Client: What chemical problem does this site on adenylyl-sulfate kinase pose?

Consultant: Acidic and basic side chains lie close together among aromatic ones, so a binder must place charges carefully while covering greasy surface. Every verdict on binding here comes from assessing predicted structures, not from measurement.

Client: The target sequence is: MVVVTPNSYYRPSGTVAVNTLVAVSGVPGTGKTTVAEAIADRIDATVLRTDVVRKELYDAPEYTDAETETVYDEVLDRARERLDSESVVVDATFKTRAVRDAARAVAEETGATFRLVGVECDDAVVRERIRERTDDESDADIEVYELFREQYEPLDAPDLVVDNSGTLAETFDQLDDL

The starting binder is: MNFEGLPFPEFLDAAADVYAEQIKAAKSDEERERIKKSFLRFVVDERSPGDDEEQEQFFADVGQKLRKIVNAQ

The predicted pose of the binder on its target:
């Protein structure tokens, strides 16, 4: 007998699946969005993005910590609502333990599986990608990257760490381990 | 100057004005470099976007403003 429980839904194969909340975290320039979208395609999840929610809440964003906290609260409230019927990938920075813990709590509250996915990329590769986008004007962009990198708290026990330094095929092959 | 409640473009303009005055008063290239790094750190500490697309636009806006400060001499 297939039993439907909170935060699960029937799959085409007739098995009962528990919905998953995926938090994707990575230092700026690592390609988090590419990985988040690939995960969402693989698990048939909805992607929630902080940039989309911020634009819905604010006509003229400030990008302050207080504003970002409000955006995370709204994203996680939406995730909580959606996890009853579907899996969710949250594409945000998740640079602090506090916001990662908040996402984990949403999964616990809804009975969903929680996955923390780190996205890494060799520093030299990130710097080269920045230079390619900005030509002769890369010095400020590289300095900003370094400063954001300093704000990033280490991941505690991530479920998967994806190395996005190589080809897309190499990156996506790692997602089989999720 | 009070930066509270400013939209990001206005915040960036206001911060750039403060740091441009410091650049004008600087007496060495070493001091100018420290002031440029201080500007970048101040902006990044005060404002933080949440995903790669927001970060990319953030980088571009900050870089443009820094170049304006440097060239205002």
């Amino acid at each position: 007998m297939v039993v439907v429980t909170p935060n699960s839904y029937y799959r085409p194969s007739g098995t009962v699946a528990v919905n998953t909340l995926v938090a994707v975290s990575g230092v700026p320039g690592t390609g988090k969005t590419t990985v988040a979208e690939a995960i969402a395609d693989r698990i048939d999840a909805t992607v929630l993005r902080t940039d989309v929610v911020r634009k819905e809440l604010y006509d003229a964003p400030e990008y302050t910590d207080a504003e970002t906290e409000t955006v995370y609260d709204e994203v996680l409230d939406r995730a909580r609502e959606r996890l009853d019927s579907e899996s969710v990938v949250v594409d945000a920075t998740f640079k602090t333990r506090a916001v990662r813990d908040a996402a984990r709590a949403v999964a616990e509250e809804t009975g969903a599986t929680f996955r923390l996915v780190g996205v890494e990329c060799d520093d030299a590769v990130v710097r080269e990608r920045i230079r390619e986008r900005t030509d002769d004007e890369s010095d400020a962009d590289i300095e900003v990257y370094e400063l954001f990198r300093e704000q990033y708290e280490p991941l505690d026990a991530p479920d998967l760490v994806v190395d996005n330094s190589g080809t897309l095929a190499e990156t996506f092959d790692q997602l089989d381990d999720l | 100057m009070n930066f509270e409640g400013l939209p990001f473009p206005e915040f960036l303009d206001a911060a750039a004005d403060v740091y441009a005055e410091q650049i004008k008063a600087a007496k060495s290239d070493e001091e100018r470099e420290r002031i440029k790094k201080s500007f970048l750190r101040f902006v990044v500490d005060e404002r933080s976007p949440g995903d790669d697309e927001e970060q990319e636009q953030f980088f571009a806006d900050v870089g443009q403003k820094l170049r304006k400060i440097v060239n205002a001499q």

Will E to Q at binder position 46 let it engage the target more strongly?

Consultant: Yes, more strongly, by prediction, so this mutant becomes the current lead. This second-helix residue only grazes target Y63 and T64 either way. Removing its charge may ease repulsion from target D65, and binder D51 gains hydrogen bonds to target T50.

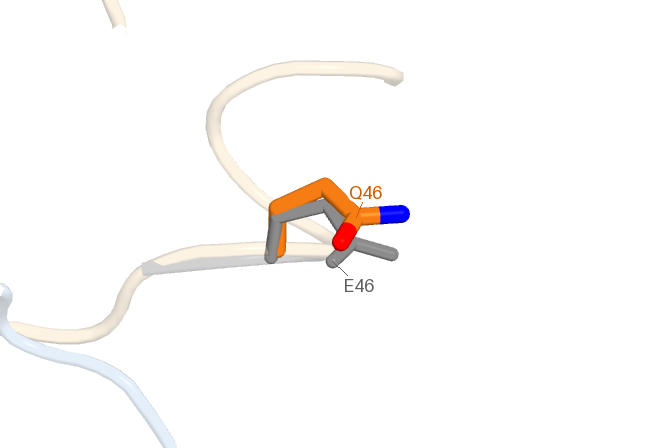
E to Q at 46, with no target residue near enough to draw; close-ups show old side chains gray, new ones orange and target residues blue. Throughout, dashed lines are the polar contacts of just the one model drawn; the text goes by what most predictions agree on, which may be fewer bonds.

Client: Does G to Y at 63 damage the interface?

Consultant: Yes, binding likely suffers badly, and no reliable pose emerges. The third-helix glycine barely reaches target A140 and D141; a rigid ring may not fit there.

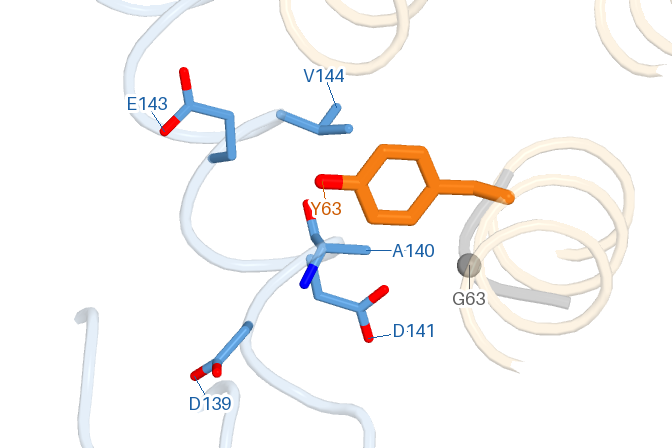
G to Y at 63, overlaid on the earlier pose, with target A140, D141 and V144.

Client: Do R to H at 47 and E to I at 54 give the target a stronger partner?

Consultant: No, a far weaker one is predicted, without a convincing pose. In the current lead, loop residue R47 lies against target E62, Y63 and T64, while third-helix E54 forms a salt bridge with target R54. Isoleucine cannot make that bridge, but either mutation could be responsible.

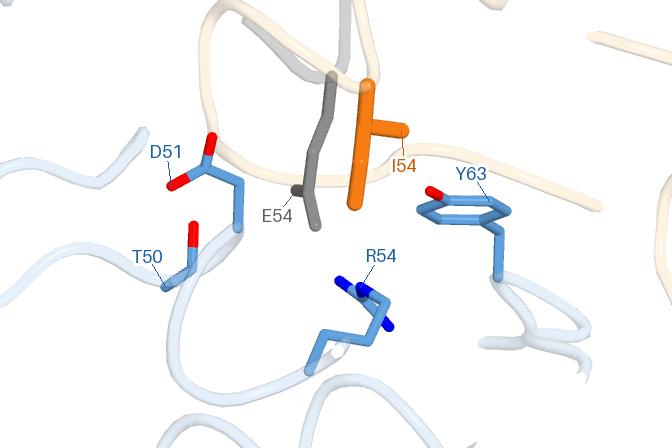
E to I at 54, overlaid on the earlier pose, with target D51, R54 and Y63.

Client: Would you expect F to M at 8 and S to F at 48 to help?

Consultant: No, predicted engagement seems unaffected, and the current lead stays. First-helix M8 keeps the backbone hydrogen bond to target P61 and the packing on Y63. In the loop, F48 trades hydrogen bonds to target T68 and K95 for packing on T93, K95, F148, Q151 and Y152. Gains and losses may cancel.

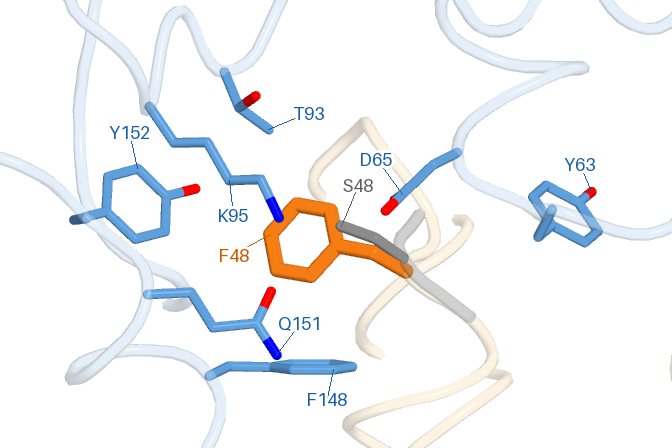
S to F at 48, with target K95, F148 and Y152.

Client: Do G to V at 50 and G to R at 63 improve binding?

Consultant: Yes, greatly, in the prediction, and both carry forward. Each glycine made only glancing contact. Loop residue V50 now packs against target T50, T68 and Y72 and hydrogen-bonds through its backbone to T93. Binder R63 reaches target E137 and forms a salt bridge with D141; unlike tyrosine, it offers flexibility and a complementary charge. Either or both could explain the gain.

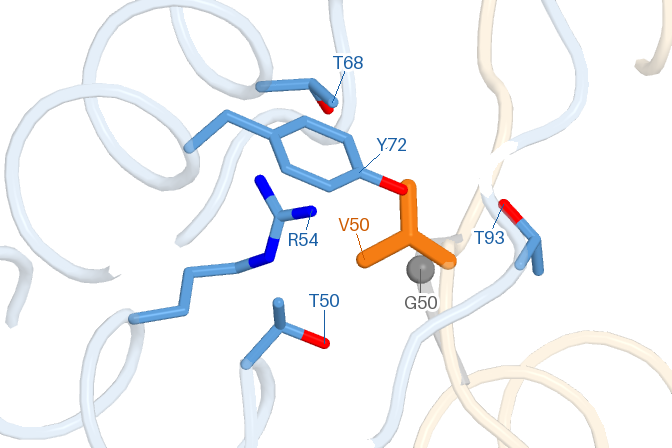
G to V at 50, with target T50, T68, Y72 and T93.

Client: Will P to L at 49 and D to Y at 51 strengthen engagement?

Consultant: No, expected binding is far weaker, with no dependable pose. The proline rested on target Y63 and F148, and the aspartate hydrogen-bonded to target T50. Two bulkier residues may overcrowd this loop.

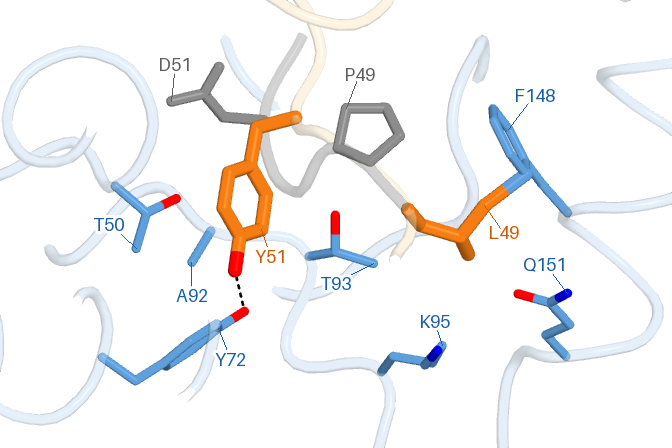
P to L at 49 and D to Y at 51, with target T50, T93 and F148.

Client: Does P to F at 49 alone harm the interface?

Consultant: Yes, binding likely suffers. The ring keeps target F148 and adds P28, T93, K95, Q151 and Y152, but binder V50 loses its packing on target T50 and T68 and a backbone bond to T93. The new contacts seem to come at its neighbor's expense.

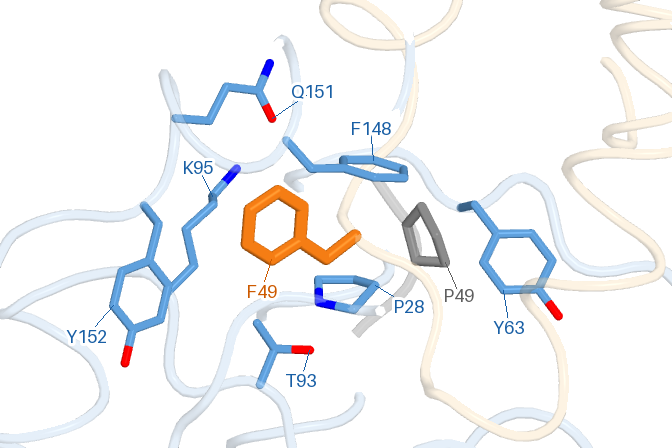
P to F at 49, with target K95, F148 and Y152.

Client: Could you check whether P to R at 7 and V to F at 50 make a stronger partner?

Consultant: No, a weaker one, as modelled. In an early loop, R7 swaps packing on target A60 for a salt bridge with E62. F50 reaches target R54 and V71 but gives up the backbone bonds to T93, and binder D51 loses its bonds to target T50. The ring may displace the loop, though its effect isn't isolated.

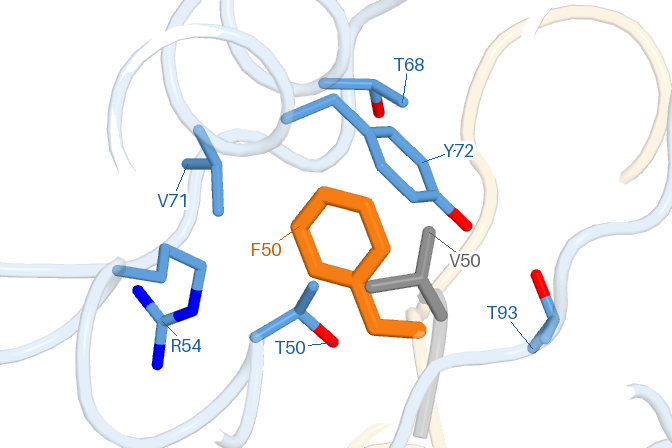
V to F at 50, with target R54, V71, Y72 and T93.

Client: Should D to R at 51 and L to K at 66 help?

Consultant: No, they should hinder engagement severely. R51 forms salt bridges with target D51 and D91, but loses the bonds to T50 and approaches the positive R49. Third-helix K66 packs on target A140, which leucine only brushed. Repulsion or crowding at 51 might outweigh the bridges, but the lysine could contribute too.

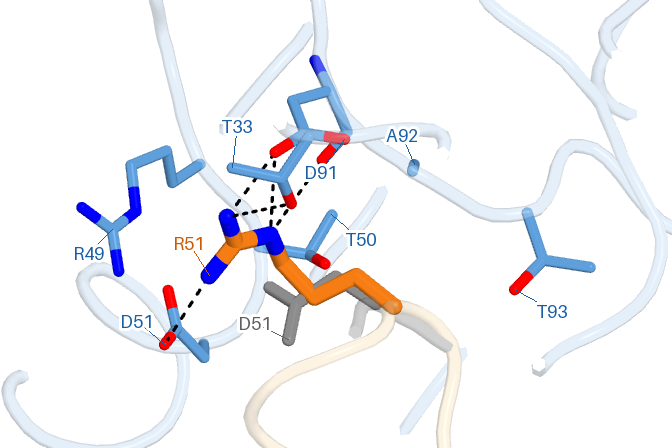
D to R at 51, with target R49, D51 and D91.

Client: Does D to S at 52 improve binding?

Consultant: No, predicted binding is much worse. At the start of the third helix, the aspartate forms a salt bridge with target K32 and hydrogen-bonds to the backbone of K32 and T33. Serine keeps only a bond to T33. This spot appears to want a carboxylate, much as such kinase loops hold phosphate.

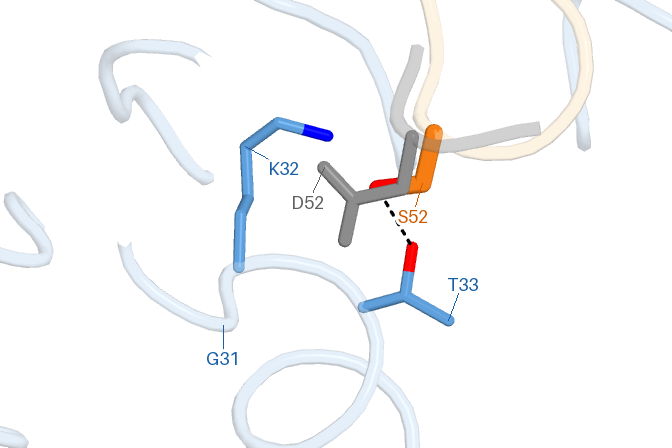
D to S at 52, with target G31, K32 and T33.

Client: Will V to G at 50 and E to D at 54 tighten engagement?

Consultant: No, it is predicted to loosen. Glycine surrenders the packing on target T50, T68 and Y72, and the shorter aspartate no longer bridges to target R54. Both losses plausibly matter.

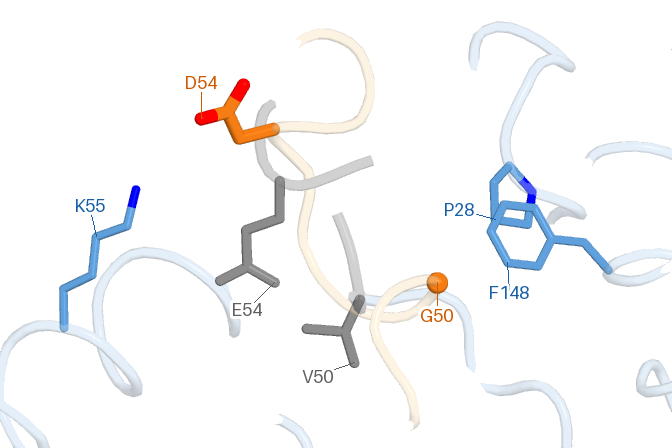
V to G at 50 and E to D at 54, old binder overlaid on the new pose, with target P28, K55 and F148.

Client: Do P to E at 49 and D to S at 51 damage the interface?

Consultant: No, they likely benefit binding, and this mutant becomes the current lead. E49 leaves target Y63 and F148 to form a salt bridge with R54 and hydrogen bonds with T50, Y72 and T93; binder V50 now packs on F148. S51 hydrogen-bonds to target D51, removing a like-charge pairing. The charges seem better placed, though the credit can't be divided.

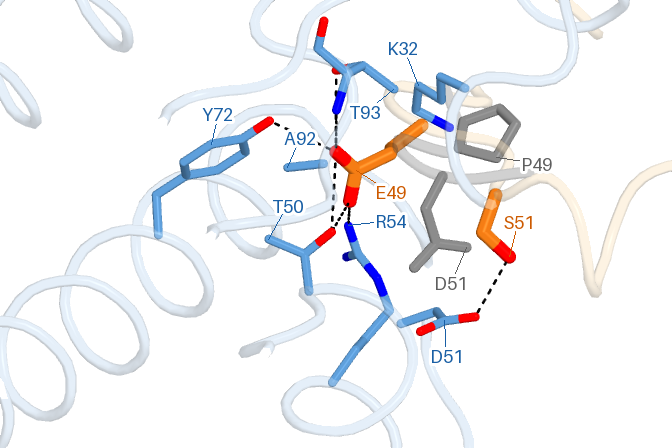
P to E at 49 and D to S at 51, with target T50, D51, R54, Y72 and T93.

Client: Does V to A at 50 give a stronger partner?

Consultant: No, a much weaker one is expected. Alanine leaves target F148 for T50, Y72 and T93, while binder E49 loses its bridge to target R54. Valine's bulk may hold the loop in register.

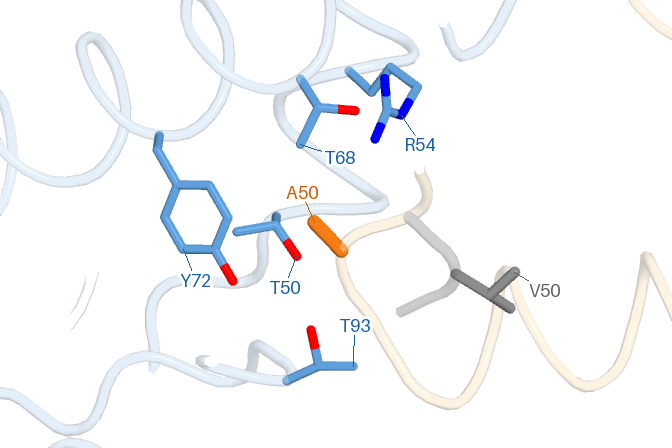
V to A at 50, old binder overlaid on the new pose, with target T50, Y72 and T93.

Client: Would you expect E to P at 49 and R to A at 63 to help?

Consultant: No, they should hinder engagement greatly. Proline returns to target Y63 and F148, abandoning the glutamate's polar network, and alanine loses the salt bridges to target E137 and D141. Two charged anchors disappear together, so neither takes sole blame.

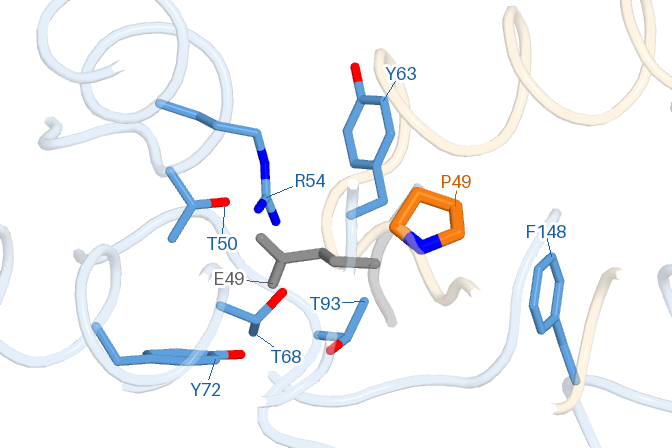
E to P at 49, with target R54, Y63, Y72 and F148.

Client: Do E to L at 49 and D to S at 52 improve binding?

Consultant: No, predicted binding is far worse, and the pose is unresolved. The carboxylates that met target R54 and K32 are both gone. Serine at 52 was already costly alone, so leucine's share is unclear.

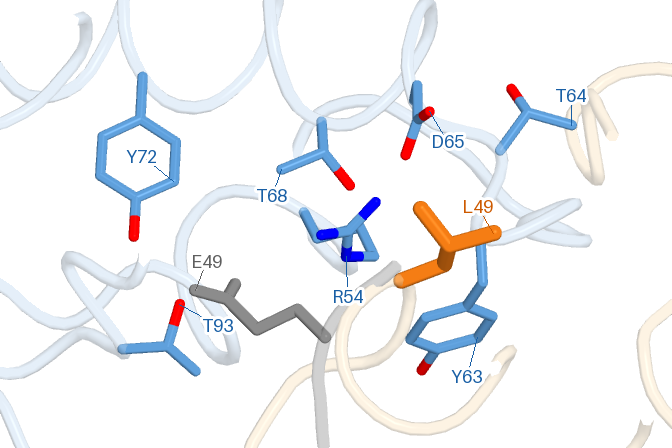
E to L at 49, overlaid on the earlier pose, with target R54, Y72 and T93.

Client: Will R to E at 47 let the binder engage more strongly?

Consultant: No, far less strongly, by prediction. Both residues pack on target Y63, so direct contacts explain little. Added negative charge near target E62 and D65 may unsettle the loop: binder Q46 and S48 lose their respective bonds to those residues, and E49 loses its bridge to target R54.

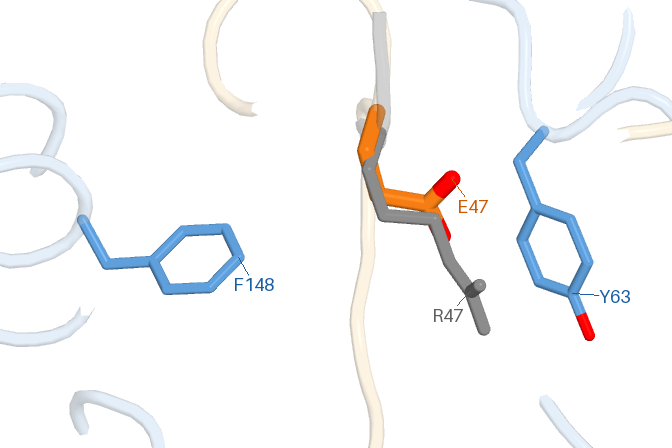
R to E at 47, with target Y63 and F148.

Client: Which design comes out best?

Consultant: The current lead, with E to Q at 46, P to E at 49, G to V at 50, D to S at 51 and G to R at 63. It has a confidently modelled interface and is predicted to bind far better than the start.

Its sequence is: MNFEGLPFPEFLDAAADVYAEQIKAAKSDEERERIKKSFLRFVVDQRSEVSDEEQEQFFADVRQKLRKIVNAQ

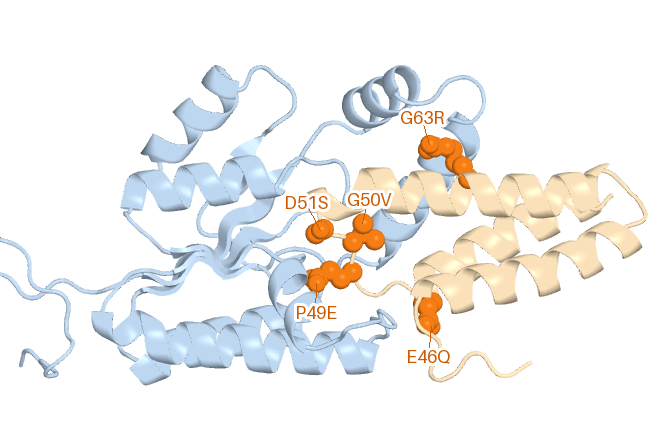
The final complex, target pale blue and binder pale orange, with side chains changed from the start as orange spheres.

Client: What does this target want from a binder?

Consultant: The predictions favor a precisely fitted loop flanked by helices. Most clearly, they favor aspartate at binder position 52 for target K32 and T33, mid-sized valine at 50, arginine over glutamate at 47, and glutamine over glutamate at 46. Paired mutations also support glutamate at 49 for target R54, small polar serine at 51 beside target D51, and arginine at 63 for target E137 and D141. Binder V44, F58 and F59, never varied, cover the hydrophobic patch around target V144 and F148.

They disfavor aromatic rings at 49 and 63, probably bulk at 50 and 51, and shrinking 50 or removing the acid at 52. Extra contacts seem of little use when they disturb the loop's existing bonds.